# Mutations in a minibinder against an archaeal dUTPase

The target is deoxyuridine 5'-triphosphate nucleotidohydrolase (dUTPase) from Archaeoglobales.

Target sequence: MCVLTSSEIKERIERDGLIRDYIDLDVQLQPNGFDCTLRSIARIRGVGRVDFDNKERKIPEVEEIDFQNWVYLPRGVYRAYINEVIKLSDDLMAIGRPRSSIVRCGANILTAVWDAGYEGRSEVSLVVYNDLGLWLKRNARIMQLIFLRLKSKTNIYSGIYKYENI

Starting binder sequence: NPPKSWSDMSEAERDEIVEELLAALREGRPFTVNIDDETPDVLRRVTLRFFIAKGMASESALDDQ

This is the structural model for those sequences.
């Protein structure tokens, strides 16, 4: 088990297309991760429903907040979309954590796990806890992905989010 | 439309942006603006003064520019 280093992430980008549509590779590469950038933000507009076998699952609709450059977000929970397309081979998974700047501003990025074989332009939850709100710029670096080598190859992700937002 | 620099705007344009921000703050809704340069310090200060007036922040926060 090993977390990919900056150079290993770069090699996988070149070899396998691990990450596409980044803005500035040198800025976004970190010692042991990759900083993803803000593409768009939406309000969650509906009641969700989650069950065991997904036969009754309902993912709520969203309402995009139309902005070109800067947006002010009051305290609340939002769906955030990144610019980057992530493509994991059958030997890699990923996890995400908010950038420390986001945390220090009184906000969080909540993520699921990126399963092996996932490919998509990912969606995450942006939670603004700060009662004074948060100013964000389009393309701000908001989240760091950490890539983990699996001990062996595994079956690939086949869920409904594969190829999302591409 | 391409973003504008705050300093290149007319007084009327700046006033309109500030009034729209204040309206959004009063209504608790997101606000957007298309400015091409730095963090909008003027707008950040307007945001902060709004919350100071509501007793949610202190005047000392303005000094930490």
């Amino acid at each position: 088990m090993c977390v990919l280093t900056s150079s290993e992430i770069k090699e996988r980008i070149e070899r396998d297309g691990l990450i596409r549509d980044y803005i500035d590779l040198d800025v976004q590469l970190q010692p042991n991760g990759f900083d993803c950038t803000l593409r768009s933000i939406a309000r969650i507009r509906g009641v969700g429903r989650v069950d065991f076998d997904n036969k009754e699952r309902k993912i709520p609709e969203v309402e995009e907040i139309d902005f070109q450059n800067w947006v002010y977000l009051p305290r609340g929970v939002y769906r955030a979309y990144i610019n980057e397309v992530i493509k994991l081979s059958d030997d890699l998974m990923a996890i995400g954590r908010p950038r420390s700047s986001i945390v220090r501003c009184g906000a969080n990025i909540l993520t699921a796990v990126w399963d092996a074989g996932y490919e998509g332009r990912s969606e995450v939850s942006l939670v603004v806890y700060n009662d004074l709100g948060l100013w964000l710029k389009r393309n701000a670096r908001i989240m760091q992905l950490i890539f983990l080598r699996l001990k062996s190859k595994t079956n690939i992700y086949s869920g409904i989010y594969k190829y999302e937002n591409i | 439309n391409p973003p504008k620099s705050w300093s290149d705007m007319s007084e009327a344009e700046r006033d309109e942006i500030v009034e729209e921000l204040l309206a959004a703050l009063r209504e608790g809704r997101p606000f957007t603006v298309n400015i091409d340069d730095e963090t909008p310090d003027v707008l950040r200060r307007v945001t902060l003064r709004f919350f100071i007036a509501k007793g949610m922040a202190s005047e000392s926060a303005l000094d930490d520019q």

All structures and binding changes described here are computed predictions, not measurements.

## Trial 1: V33→P

In the prediction, the V33→P variant seems to bind the target far less strongly than the starting sequence, which remains the working design. Binder loop residue V33 forms a backbone hydrogen bond with target W70. Proline, which has no amide hydrogen, loses this bond and rests against target W135, while binder N34 and P40 lose their packing on target Q68 and W70, respectively. In this background, the losses apparently outweigh the new contacts, including one between binder E38 and target W70.

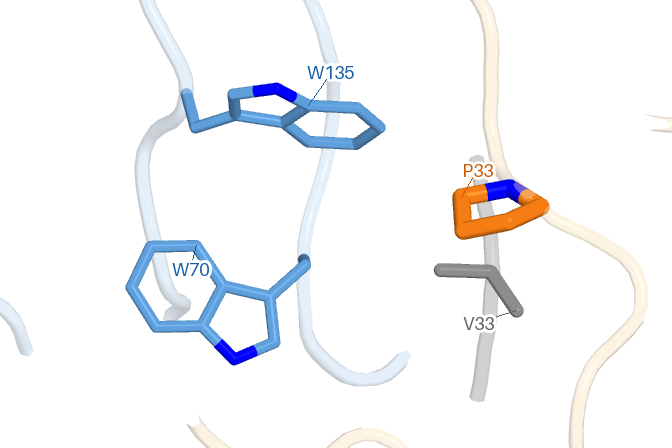
V33→P beside target W70 and W135, with the old side chain in gray, the new one in orange and target residues in blue. Here and below, any dashes link polar atoms that lie close in one sampled model; the description keeps to bonds found in a majority of the models.

## Trial 2: F31→M, N34→R and D37→E

Modelled in complex with the target, the variant carrying F31→M, N34→R and D37→E is seemingly a far weaker binder, and it is set aside. In the working design, binder F31 pairs its backbone with target Y72 and lies against target W135, while binder N34 hydrogen-bonds to target Q68. Binder D37 is peripheral. The variant cannot be placed reliably, so disruption of these loop contacts is only a possible cause.

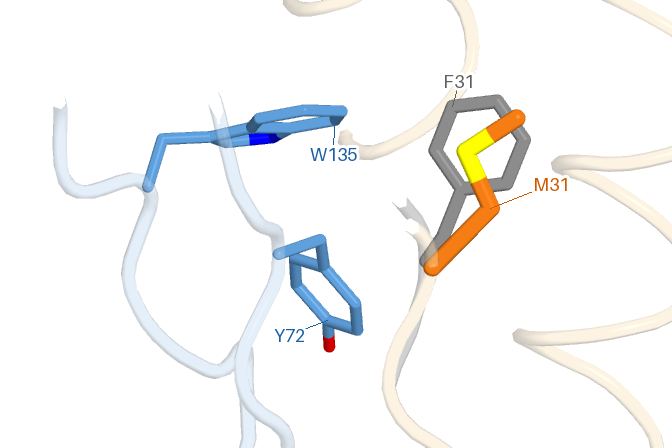
F31→M with target Y72 and W135.

## Trial 3: R29→I, P30→S and N34→L

R29→I, P30→S and N34→L give a much worse predicted binder than the working design and are dropped. Binder R29 only grazes the target, but its neighbor P30 sits among target R43, I65, L73 and P74. A small, polar serine may suit that largely nonpolar patch poorly, and leucine cannot reproduce the side-chain hydrogen bond to target Q68. No dependable pose is available to test either idea.

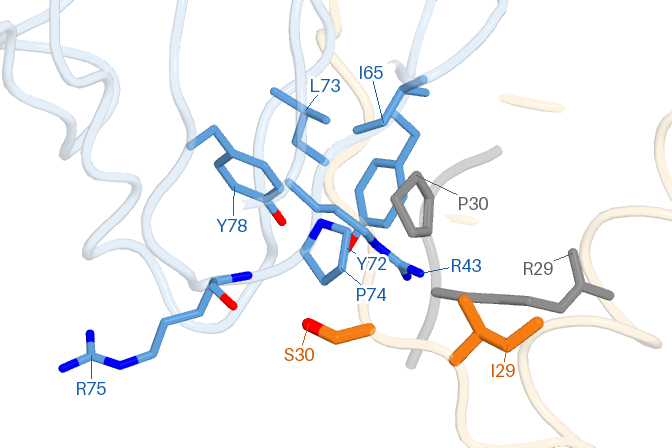
P30→S and R29→I, overlaid on the earlier design's pose, with target R43, I65, Y72, L73, P74, R75 and Y78.

## Trial 4: P30→V, E38→M and A57→Y

P30→V, E38→M and A57→Y are predicted to render the binder far less potent at binding than the working design, which is retained. Beforehand, binder P30 occupies the patch around target L73, binder E38 skims target W70, and binder A57 meets target L132. Tyrosine could be too bulky to replace that alanine, but the variant's placement is uncertain and no single mutation can be blamed.

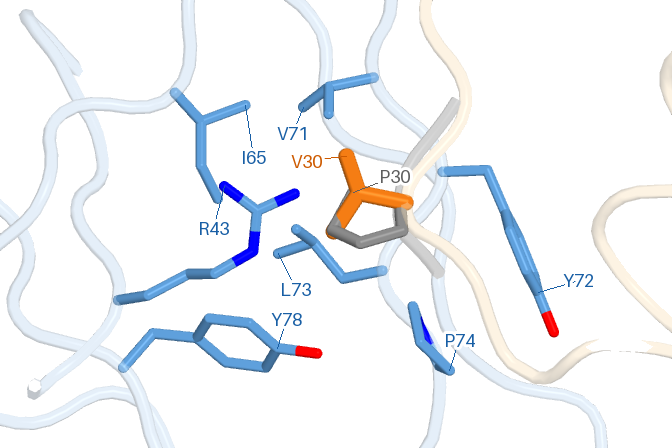
P30→V with target R43, I65, V71, Y72, L73, P74 and Y78.

## Trial 5: L25→V, D37→N and T47→A

The computed effect of L25→V, D37→N and T47→A is strongly unfavorable for binding, and the working design stands. L25 in the binder's first helix and T47 in its second both touch target Y72, and the threonine also hydrogen-bonds to target W135. Valine is shorter than leucine and alanine has no hydroxyl, so the helices may lose their hold on these aromatic residues. This remains an inference, since no reliable complex emerges and binder D37 changes too.

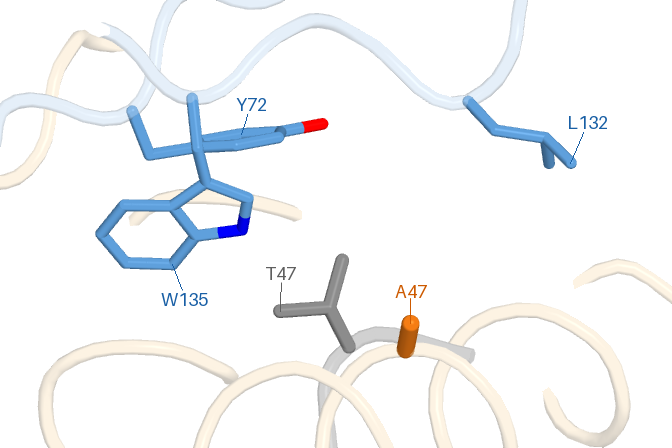
T47→A with target Y72, L132 and W135.

## Trial 6: E38→H

It seems from the prediction that the E38→H variant binds about as strongly as the working design, and it is not adopted. Binder E38, in the second helix, scarcely reaches target W70, and histidine makes no lasting contact. Binder T39 also loses its packing on that tryptophan, which suggests that neither contact contributes much.

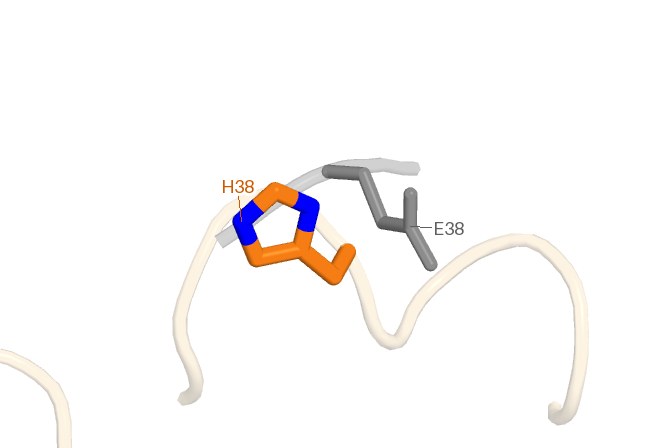
E38→H, with no target residue near enough to be drawn.

## Trial 7: D36→N

The D36→N variant, modelled with the target, is seemingly no different as a binder, so the working design is unchanged. Binder loop residue D36 lies at the fringe of target N69 and K137, and asparagine holds no steady contact. The negative charge appears dispensable despite the nearby lysine.

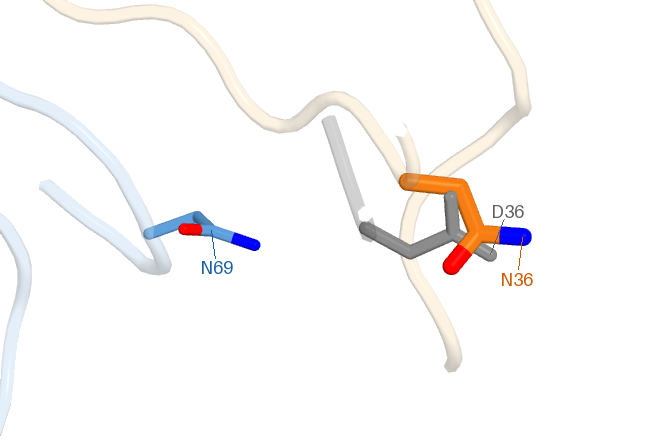
D36→N with target N69.

## Trial 8: D15→S, P30→V and P40→F

D15→S, P30→V and P40→F give a better predicted binder, which becomes the working design. Binder position 15 makes no steady contact before or after. Binder V30 keeps proline's contacts with target R43, I65, L73 and P74, and binder F40 keeps those with target W70 and W135. A branched aliphatic group may fit the first patch well, and an aromatic ring offers the tryptophans more surface, but the contributions are not separated. Valine at least proves compatible with the site, despite trial 4.

The binder loop also adjusts. Its F31 now packs against target Y72, and its T32 packs against target D66 and hydrogen-bonds to that residue's backbone. Target W70 loses its backbone bond with binder V33 and its contact with binder T39.

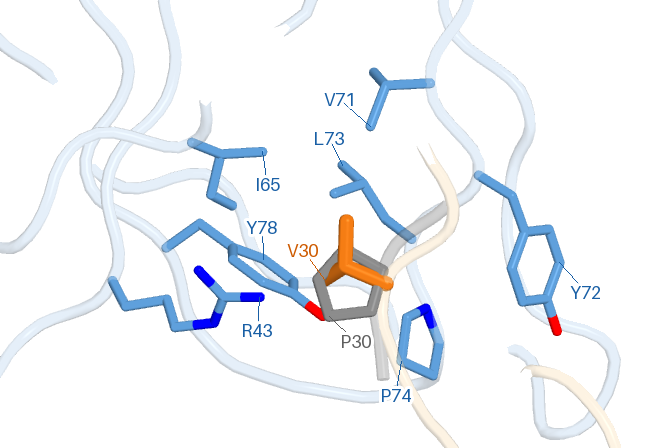
P30→V among target R43, I65, V71, Y72, L73, P74 and Y78.

## Trial 9: M56→F

M56→F is expected to make the binder less potent at binding than the new working design and is not kept. Binder loop residue M56 lies across target D131 and L132, whereas phenylalanine reaches only the leucine. Binder F31 also loses its packing on target Y72, although binder V33 regains its backbone bond. Flexible methionine may follow this surface better than a rigid ring.

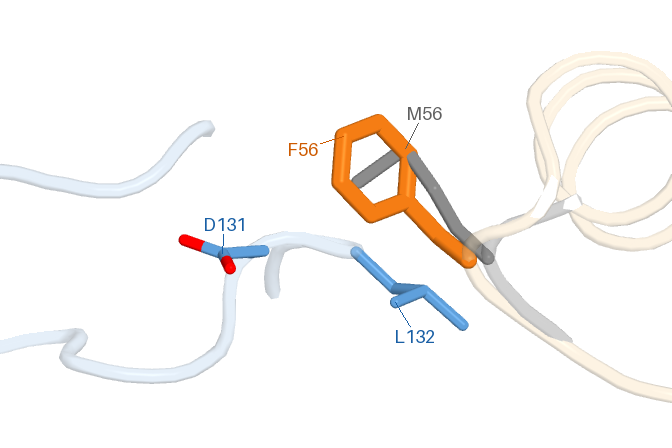
M56→F with target D131 and L132.

## Trial 10: T32→R, N34→T and F40→Y

The predicted effect of T32→R, N34→T and F40→Y is strongly unfavorable, leaving the working design in place. Binder R32 preserves the hydrogen bond to the target D66 backbone but gives up threonine's packing on target D66, F67 and V71. Binder T34 and Y40 keep their predecessors' partners. The lost packing suggests that a compact side chain suits position 32, though the other mutations may also carry a cost.

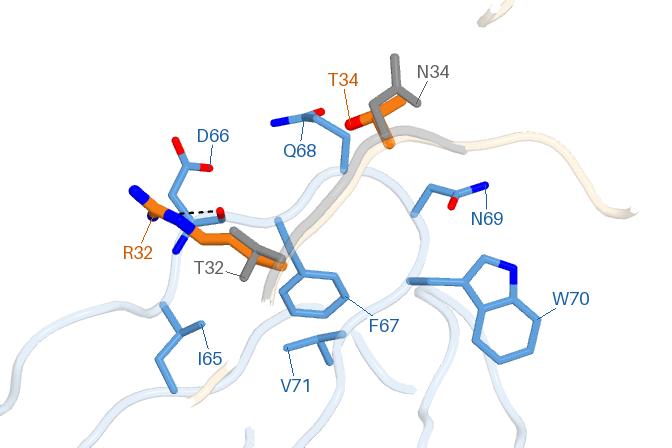
T32→R and N34→T with target I65, D66, F67, Q68, N69, W70 and V71.

## Trial 11: L25→I, R29→Y and F31→Y

As modelled, the variant with L25→I, R29→Y and F31→Y seems to bind less strongly than the working design, and it is discarded. Binder I25 still meets target Y72, binder Y29 stays marginal, and binder Y31 retains phenylalanine's backbone bond and aromatic packing. The contacts do not explain the decline.

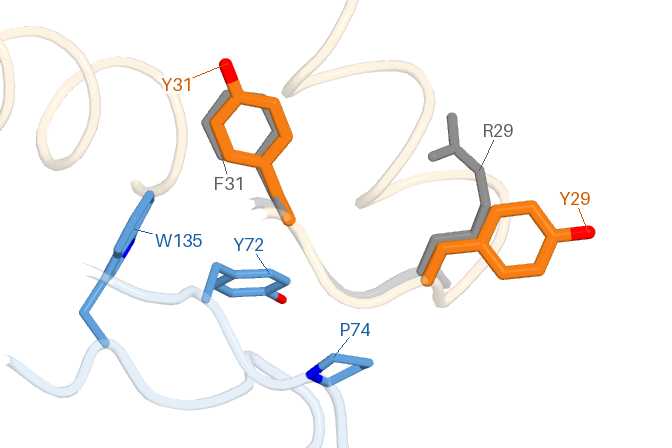
F31→Y and R29→Y with target Y72, P74 and W135.

## Trial 12: A57→E

The A57→E variant, modelled in the complex, is seemingly a weaker binder and is not carried forward. In the working design, binder A57 only brushes target L132. Glutamate finds no stable partner, binder M56 loses target D131 and L132, and binder T32 loses its packing on target D66. The return of the backbone bond at binder V33 does not compensate. Repulsion from the acidic target D131 is one possible cause.

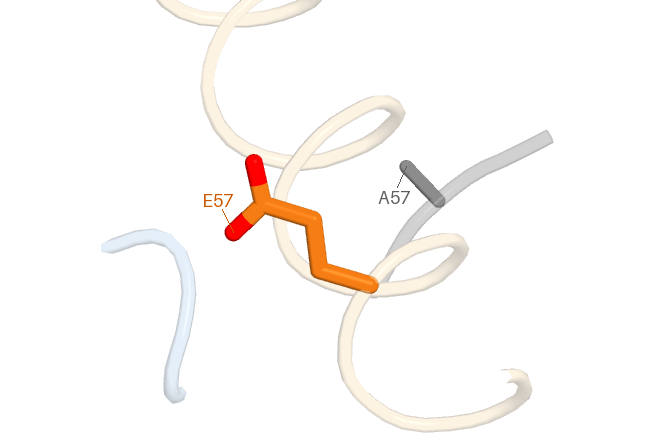
A57→E, with the old binder overlaid on the new pose and no target residue close enough to be drawn.

## Trial 13: V30→E, F31→I and L43→I

V30→E, F31→I and L43→I give a much worse predicted binder, so the working design stays. Binder E30 gains a salt bridge with target R43 but loses target L73. Binder I31 keeps its contacts with target Y72, which binder F51 now also touches, but no longer reaches target W135. That tryptophan still meets binder I43, yet loses the packing of binder L21 and the hydrogen bond from binder T47. Erosion of this cluster plausibly outweighs the new charge pair.

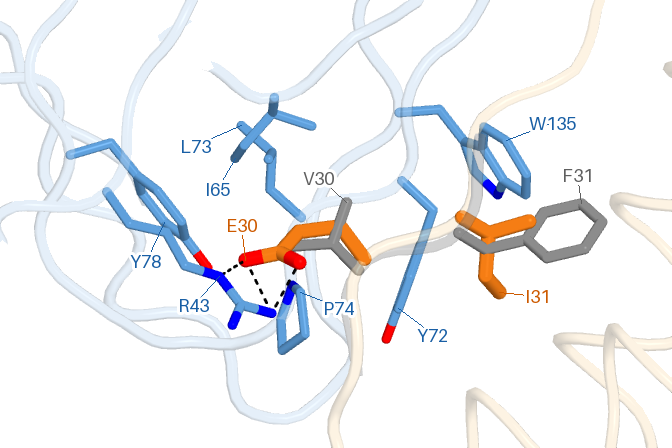
V30→E and F31→I with target R43, I65, Y72, L73, P74, Y78 and W135.

## Trial 14: L43→W

By prediction, L43→W may render the binder less potent at binding than the working design, and it is rejected. Either side chain reaches target W135 from the binder's second helix. With tryptophan, binder V33 and D37 gain hydrogen bonds to target W70 and N69, but binder V30, F31 and T32 lose packing on target P74, Y72 and D66, respectively. The larger ring may shift the loop away from its preferred seat.

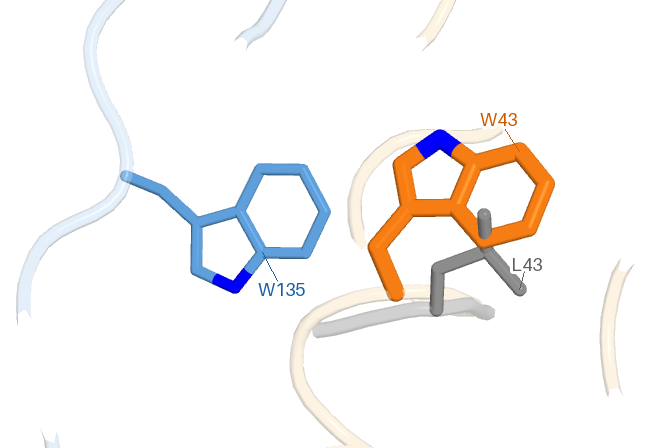
L43→W with target W135.

## Trial 15: V33→P

The computed effect of V33→P is strongly favorable for binding, and the variant becomes the working design. Binder V33 only skirts target N69 and W70, whereas proline packs against target W135. The hydrogen bond from binder T32 to target D66 is lost.

The same mutation is strongly unfavorable in the prediction for trial 1, where it removes a backbone bond to target W70. That bond has been absent from the working design since trial 8, so proline can probably now add packing, and perhaps stiffen the loop, without the same penalty.

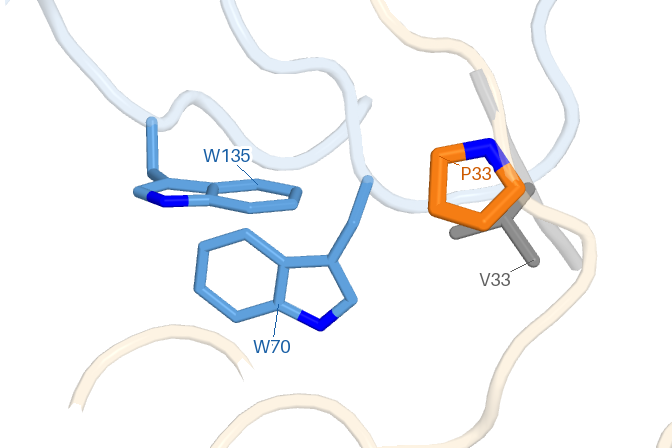
V33→P with target W70 and W135.

## Trial 16: R44→A

In the prediction, the R44→A variant seems to bind about as strongly as the working design, which is kept. Arginine and alanine alike make only glancing contact with target W135 from the binder's second helix, so the long, charged side chain appears to add little. Binder L43 loses its packing on that tryptophan without evident cost.

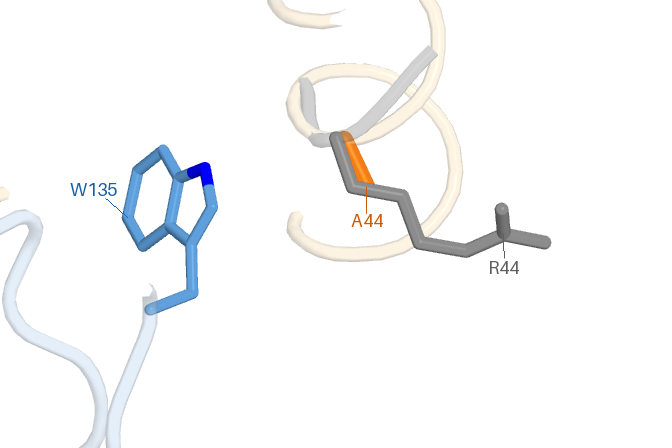
R44→A with target W135.

## Trial 17: R29→I

Modelled with the target, the R29→I variant is seemingly no different from the working design as a binder and is not adopted. Both side chains stay at the margin of target Y72 and P74. This tolerance hints that the other mutations account for the decline in trial 3, although the background has since changed.

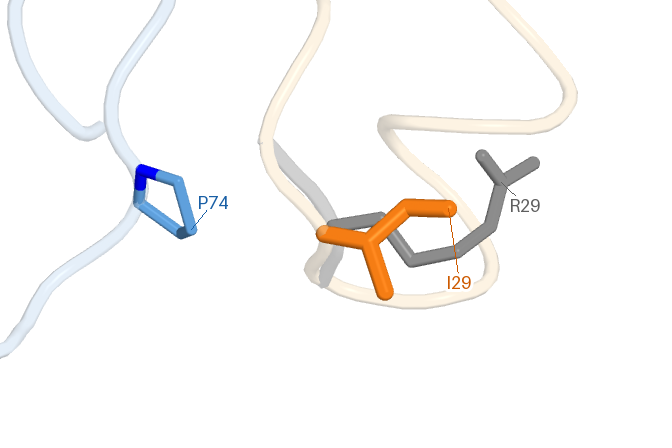
R29→I with target P74.

## Trial 18: L25→F, D36→P and F51→E

L25→F, D36→P and F51→E give a far worse predicted binder than the working design and are dropped. Binder L25 and F51 ordinarily rest on target Y72 and L132, respectively, while binder D36 is peripheral. Phenylalanine might crowd the tyrosine, proline might strain the loop, and glutamate would set a charge against a nonpolar side chain. Without a trustworthy pose, these possibilities remain unresolved.

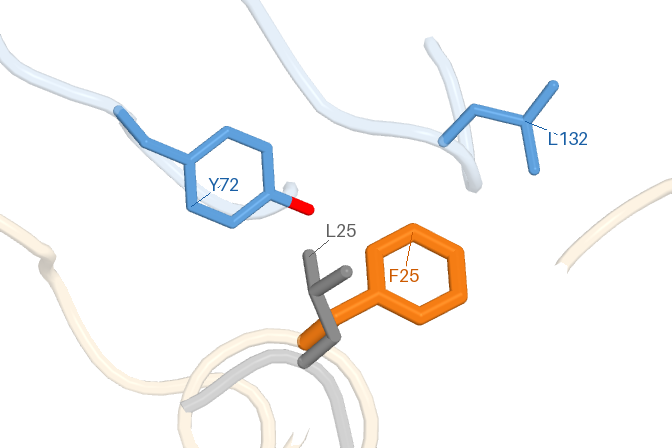
L25→F with target Y72 and L132.

## The final design and the target's preferences

The best design overall is that of trial 15, which carries D15→S, P30→V, V33→P and P40→F. Its interface is modelled with confidence, and it is predicted to bind far better than the starting sequence.

Final binder sequence: NPPKSWSDMSEAERSEIVEELLAALREGRVFTPNIDDETFDVLRRVTLRFFIAKGMASESALDDQ

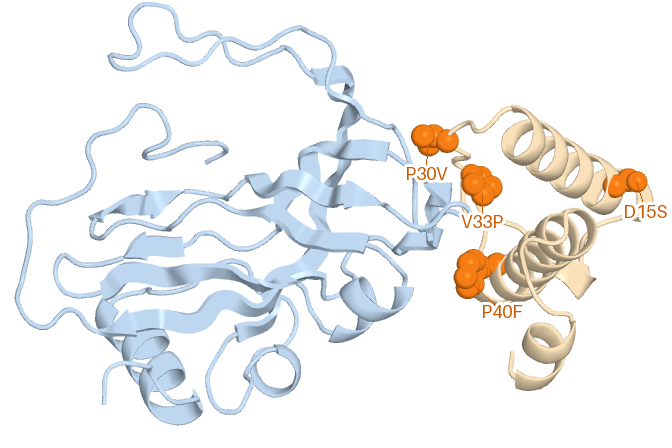
The whole final complex, with the target in pale blue, the binder in pale orange and the side chains that differ from the start as orange spheres.

The predictions favor a binder that covers target W70, Y72 and W135 with mostly nonpolar side chains. Target W135 is central, surrounded by binder L21, F31, P33, F40 and L43 and hydrogen-bonded to binder T47. Binder L25 and F31 cover target Y72, while binder I35 and F40 cover target W70. Backbone hydrogen bonds from binder F31 and I35 to target Y72 and N69 align the loop. Nearby, binder N34 rests on target Q68, and binder D37 hydrogen-bonds to target W70 and forms a salt bridge with target K137.

Along the binder, the favored pattern is a small nonpolar residue at 30, phenylalanine at 31 and 40, a compact threonine at 32 and a hydrophobic residue at 51, although these preferences come from combined mutations. Single mutations support leucine over tryptophan at 43, methionine over phenylalanine at 56 and alanine over glutamate at 57. Proline at 33 is favored only in the background that already lacks that position's backbone bond. Binder positions 29, 36, 38 and 44 tolerate the substitutions tested alone. The predictions argue against thinning the cluster around target W135, adding bulk that displaces the binder loop, and placing acidic side chains near target D131 and L132.